The target is a probable cobalt-precorrin-6B C(15)-methyltransferase (decarboxylating) from Methanosarcinales.

Target sequence: MSEIVSVSGGPTKPEIIAVSLSKLGLQDGDRFADVGCGTGSVSIEAARIARNLTIYAIDARKEALLATEANFKSFGIENARVLAGEASELLGSGGSIDSIDCAFVGGTKNIDAILEKLVEKKTRSIVVNAVRIETVVRTIEAMKKLGIFDEVVHISVSRSAPIAGETMFKPENPVYIVVGKKQA

Starting antibody Fv, with heavy (HC) and light (LC) chains each numbered sequentially: VH: EVQLVESGGGLVQPGGSLRLSCAASGFTFSFNDMHWVRQAPGKGLEWVASIKPYFDDTSYADSVKGRFTISADTSKNTAYLQMNSLRAEDTAVYYCARFGGPKDEYIVFVLGTGLAYWGQGTLVTVSS VL: DIQMTQSPSSLSASVGDRVTITCRASQSINRYFAWYQQKPGKAPKLLIYSADKLESGVPSRFSGSRSGTDFTLTISSLQPEDFATYYCQQYRKPPYTFGQGTKVEIK

This is the structural model for those sequences.
């Protein structure tokens, strides 16, 4: 990624994006939801992997919405809609979002309702990134109740950092990638 | 149907003030950008100012910074352009305009659109 | 600020002619670029957005293209109603600057 306009918490790390998108199985022409979009970095990378996406980038934070718009323009993202509000409300009945094929969920506030609405939209594949054990457990339980739980992947990344002119690894916070799939 | 109607134009002396209004309907006003674009007699289009009411985010052309203030009243679905310290060069038809995109609630940006909706314009003449 | 240099400033053409108008941005604007048509006494009308996408209701004889920071509006067979002034605009970031305009007149 070249220059990214940042928000509180920063963009999702490249390794986490790569694994998350691999688990989603994006296809050309998919309608893709980026829930809790932050800087929009996941959507930007999704657009590099699959062509002709329809992107719905959702966040309740004004700072995130502004950063996402600026970053989408910087990276030439087309066919995207940036939506302000709580995701379960926006995914409910109404005209803003017709259907969703794949969803990435980085904002896990109200995760039970978000997952419920995504299932109602007939979403094929859902990935939830979580860092707190309680959130991971709640997400797994919600997905099992909805009949979509597939797997959880635990990712620990250590990144090189300088120390006294040499190199050591600085560990980053682990991320849990909780995968939900529509069952055939 | 999206409609934009300007008002408040007229004759004013140099150094004077005038407030333009843009009454909007047919879309969620607070989530949409509003723009002022002017055109001096026999001249081209000049973008003047914009506001994104949801973000309280304003931008201005250098030619009007410090003299013009764009604002919005979401309860009245109206954008305003307060024009102070007016100069002869400010004589123009002033249009309000909005980027294209869905009229749906909650959408604050639609990437890849241009100024699809325009009002009829209101004439401001600055002369002694 | 991003400067939009539009050319020519005017041209004369006959009905049926192919007309080409160009606009250059002073820095990268990706595809955040539009063409407008304006007739005397009327507000501008959006023709092309996102560099090459036709606005609803615009005849197919109008087309747009992009090569880097160079943008082109083409009218494949000029019609009587196409005699107007044309403006380009970048909307990548404020100030959302317009080109100086191209007046298309009857030869």

All structures and binding outcomes here are computed predictions, not experimental measurements.

## Step 1: LC N30H

LC N30, in CDR-L1, hydrogen-bonds to the backbone of target K73 and S74 and touches G76. The calculation favors histidine, and this becomes the working design. H30 keeps the S74 bond, loses the K73 bond and rests against F75 and G76. Its ring probably covers this helix end better while still offering a polar group.

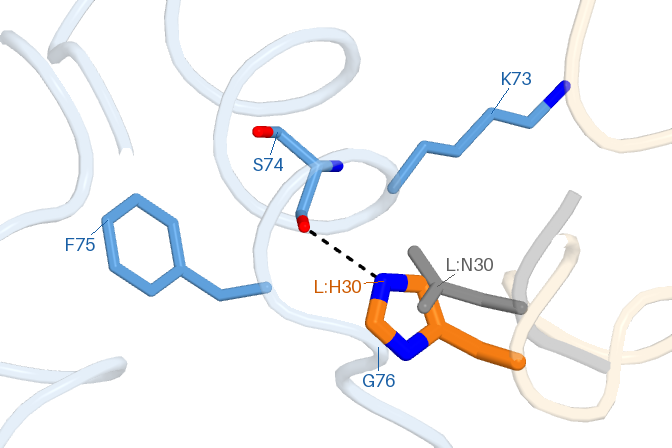
LC N30H beside target K73, S74, F75 and G76, with the old side chain gray, the new one orange and the target blue. Dashes in these pictures mark polar contacts in a single prediction; the discussion ignores those that don't recur across predictions.

## Step 2: HC F55P/L111F

HC F55, in CDR-H2, lies against target K62, L65 and L66. HC L111, in CDR-H3, touches F72, K73 and A80. The pair is disfavored. P55 gives up L65, while F111 additionally reaches E69 and V82, and HC D57 ends up near the like-charged target E69. Lost hydrophobic cover or charge repulsion could be responsible, but neither edit is tested alone.

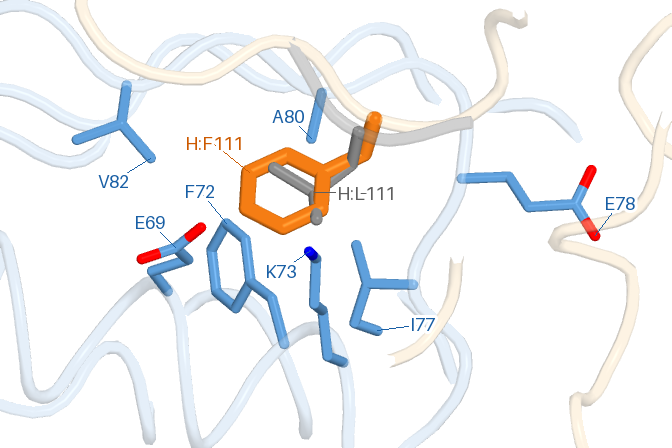
HC L111F among target E69, F72, K73, A80 and V82.

## Step 3: HC V110D

HC V110, in CDR-H3, only grazes target A80 and R81. With aspartate, the prediction is essentially unchanged. D110 forms a salt bridge with R81, but HC L111 loses its nonpolar contact with A80. The bridge may only just repay the cost of drawing charged groups out of water.

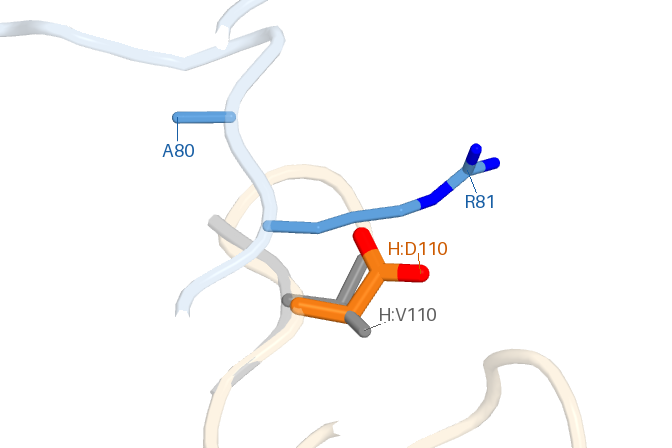
HC V110D near target A80 and R81.

## Step 4: HC V108T/LC R92Q

HC V108, in CDR-H3, pairs its backbone with target V82 and nestles against V82 and A84. LC R92, in CDR-L3, brushes K73 and S74. The calculation has no preference, so the working design stays. T108 keeps the backbone pairing without the side-chain contacts, and HC Y106 loses its bond to A84. Q92 hydrogen-bonds to the K73 backbone, so gains and losses may cancel.

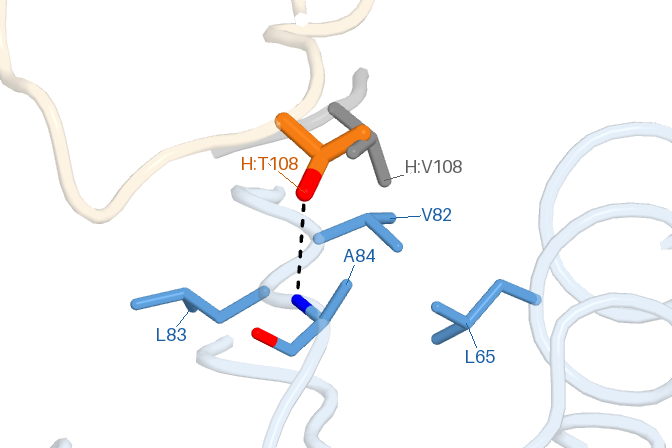
HC V108T near target L65, V82, L83 and A84.

## Step 5: HC F55W/LC R92Y

HC F55 covers target K62, L65 and L66, and LC R92 skims K73 and S74. This combination is strongly disfavored. Both new rings find contacts, W55 on the same helix patch and Y92 on K73 and S74. However, HC F109 loses its side-chain contacts with L65 and V82, and HC D33 sits near the like-charged target E69. The bulkier tryptophan may displace F109, though the tyrosine could share the blame.

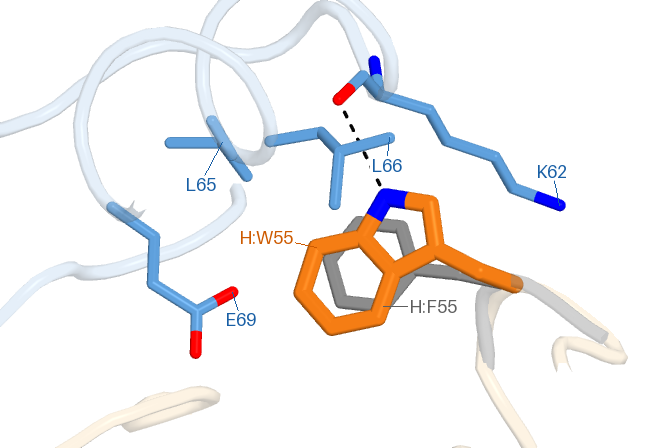
HC F55W against target K62, L65, L66 and E69.

## Step 6: HC D33S

HC D33, in CDR-H1, has no stable contact with the target. The calculation is indifferent to serine, which makes none either. A salt bridge appears between HC K52 and target E69, evidently without net benefit.

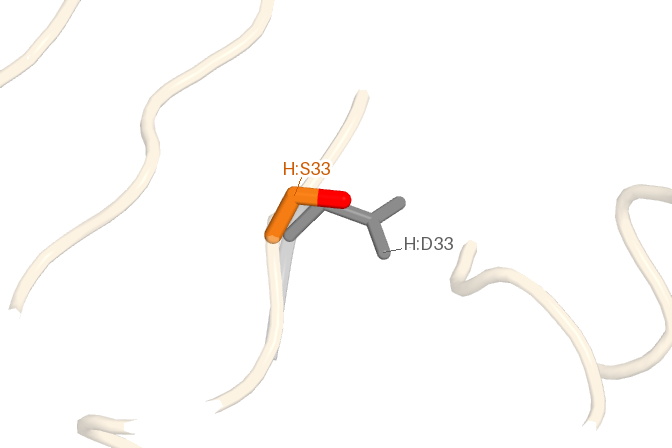
HC D33S, with no target residue close enough to show.

## Step 7: HC F31R/LC R92F

HC F31, in CDR-H1, makes no lasting target contact, and LC R92 touches K73 and S74 only lightly. The pair is favored and joins the working design. HC R31 hydrogen-bonds to the backbone of target A84. F92 lies against K73 and bonds to it through its own backbone.

Arginine can reach a distant carbonyl, and a ring suits lysine's nonpolar stem. Either edit could explain the gain, although the similar Y92 in step 5 shows that a ring here guarantees nothing.

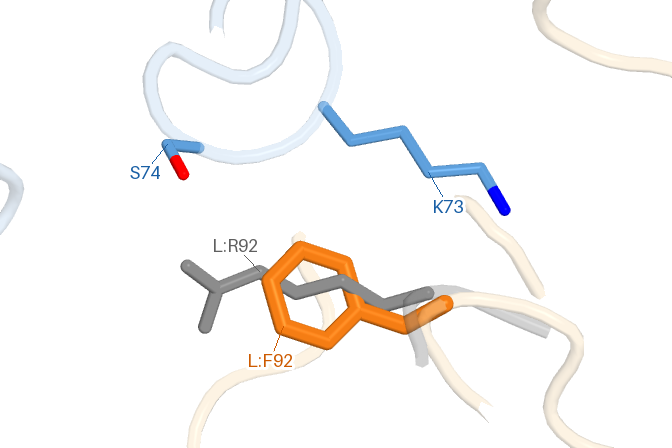
LC R92F beside target K73 and S74.

## Step 8: HC I107Y/F109R

In CDR-H3, HC I107 rests on target R81 and L83, while HC F109 contacts L65, E69 and V82. The calculation disfavors the pair. Y107 adds a hydrogen bond to S96. R109 forms a salt bridge with E69, but loses L65 and approaches the positive K73. Placing a charge on a partly hydrophobic patch is a plausible cost, though the tyrosine's share is unknown.

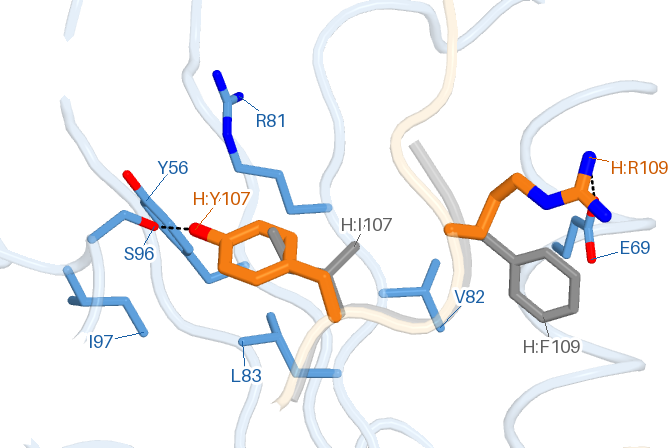
HC I107Y/F109R near target E69, R81, V82, L83 and S96.

## Step 9: HC V108S

HC V108 sits against target V82 and A84. Serine is disfavored. It keeps the backbone pairing with V82 and hydrogen-bonds to the A84 backbone, but the nonpolar contacts vanish, and HC Y106 lets go of L83 and A84. Valine's branched shape probably both fills the site and steadies the extended loop. Threonine retains that shape, which may explain the milder result in step 4, although a second edit was present there.

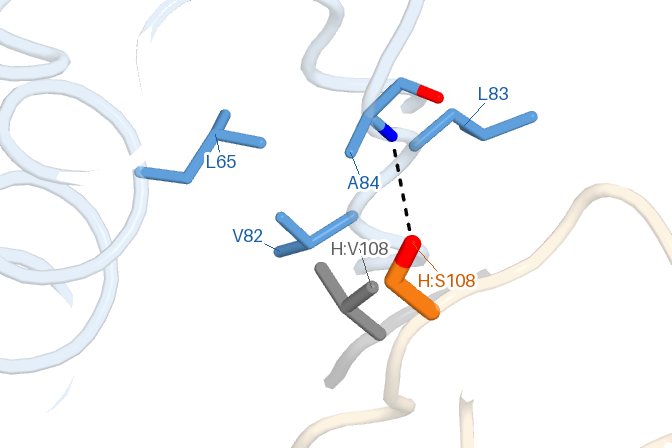
HC V108S near target L65, V82, L83 and A84.

## Step 10: LC Y32F/P94L

LC Y32, in CDR-L1, touches target K73 and hydrogen-bonds to the I77 backbone. LC P94, in CDR-L3, has no steady target contact. Favored by the calculation, both edits are carried forward. F32 gives up the hydrogen bond and lies against K73, G76 and E78, while L94 stays clear of the target. HC G112 gains a backbone bond with target E78, and LC Y96 bonds to K73. Losing the hydroxyl may let the ring settle closer, or replacing proline may relax CDR-L3.

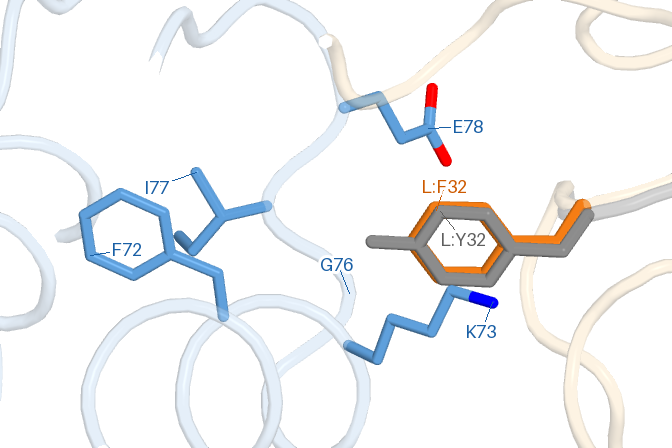
LC Y32F among target F72, K73, G76, I77 and E78.

## Step 11: HC K52Q/V110D

HC K52, in CDR-H2, has no stable target contact in the working design, and HC V110 grazes A80 and R81. The predicted result is about level, and neither edit is kept. Q52 touches nothing steadily. D110 again pairs with R81, while HC F109 loses L65, which may offset the bridge.

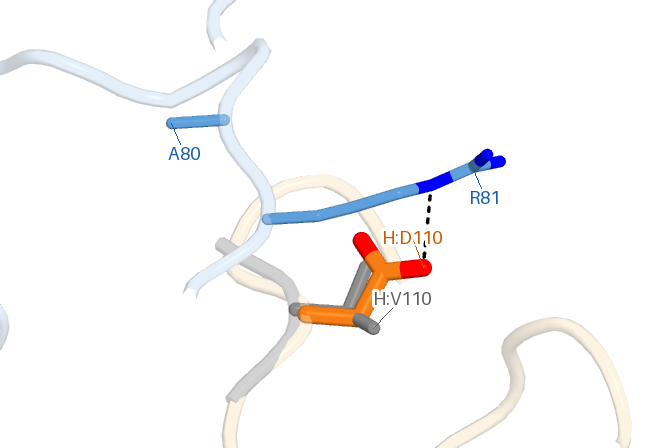
HC V110D beside target A80 and R81.

## Step 12: HC K103D

HC K103, in CDR-H3, makes only glancing contact with target S96. Reversing its charge is neither favored nor disfavored. D103 has no steady contact, and neighboring HC P102 and D104 no longer rest against S96. This edge of the interface seems tolerant.

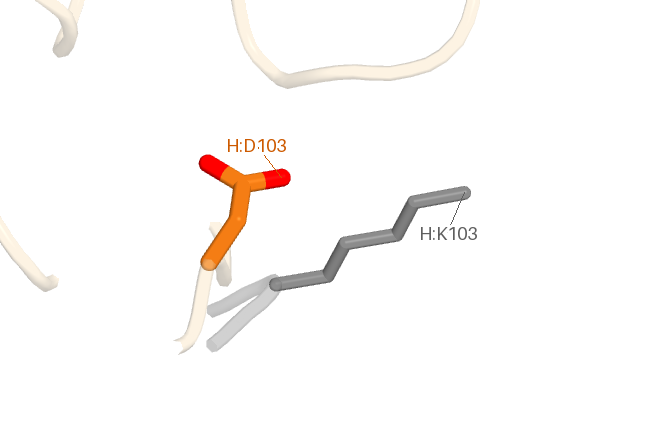
HC K103D, with no target residue near enough to draw.

## Step 13: HC E105P/V110D

HC E105, in CDR-H3, has no persistent target contact at this stage, and HC V110 skims A80 and R81. The calculation again sees little difference. P105 stays off the target, and D110 bridges to R81. Meanwhile, HC F109 loses L65 and LC F92 loses its bond to K73, so the bridge once more comes with losses elsewhere.

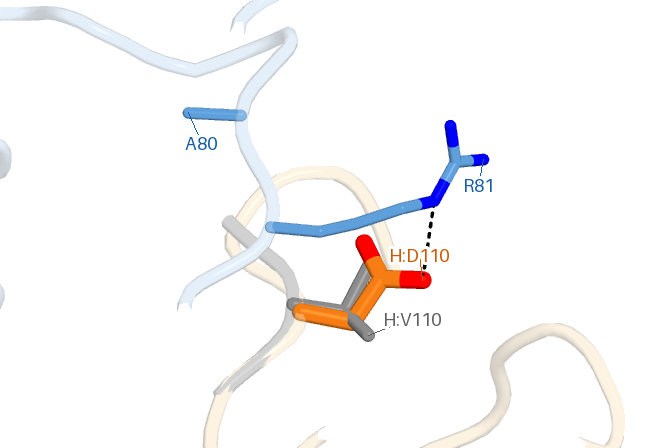
HC V110D next to target A80 and R81.

## Step 14: HC I107W

HC I107 lies across target R81 and L83. The calculation disfavors tryptophan, which keeps only L83. HC P102 and D104 also lose contacts with S96, and HC Y106 loses L83. The large ring probably unsettles the surrounding loop, and the result of step 8 is consistent with a dislike of bulk here.

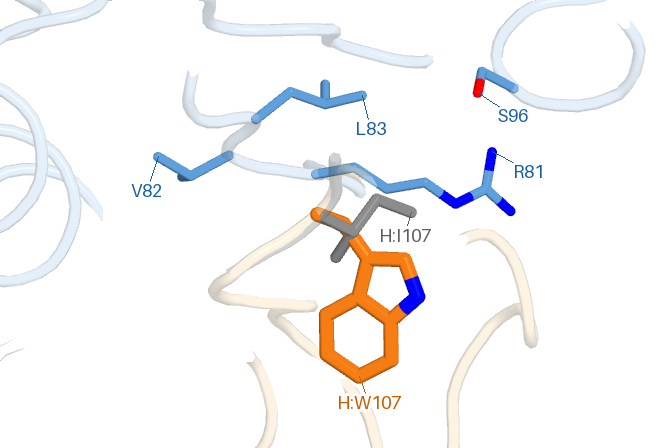
HC I107W near target R81, V82, L83 and S96.

## What the target wants

The best design is the working design from step 10, carrying HC F31R and LC N30H/Y32F/R92F/P94L. The calculation favors it strongly over the start and models its interface with confidence.

Final sequence: VH: EVQLVESGGGLVQPGGSLRLSCAASGFTFSRNDMHWVRQAPGKGLEWVASIKPYFDDTSYADSVKGRFTISADTSKNTAYLQMNSLRAEDTAVYYCARFGGPKDEYIVFVLGTGLAYWGQGTLVTVSS VL: DIQMTQSPSSLSASVGDRVTITCRASQSIHRFFAWYQQKPGKAPKLLIYSADKLESGVPSRFSGSRSGTDFTLTISSLQPEDFATYYCQQYFKLPYTFGQGTKVEIK

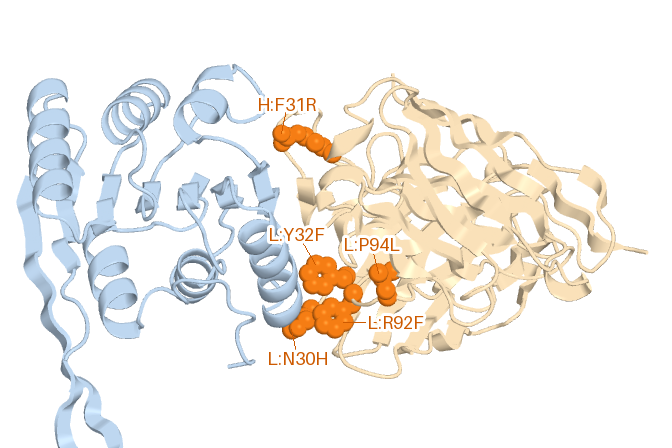
The final complex, with the target pale blue, the binder pale orange and side chains changed from the start as orange spheres.

The predictions favor a CDR-H3 whose backbone runs along the target strand, with HC Y106, V108, L111 and G112 bonding to A84, V82, A80 and E78, respectively. They favor compact, branched hydrophobic residues at HC 107 and 108, and keeping HC F55 and F109 over target L65 and L66.

Around target K73 to E78, the favored designs carry rings at LC 30, 32 and 92 and retain the salt bridge from LC R31 to E78. Arginine at HC 31 and leucine at LC 94 accompany gains, though neither is tested alone.

The predictions argue against tryptophan at HC 107 and serine at HC 108. Less certainly, they discourage proline or tryptophan at HC 55 and arginine at HC 109. Added salt bridges to target R81 or E69 come with no predicted gain and appear to be poor substitutes for close nonpolar contact.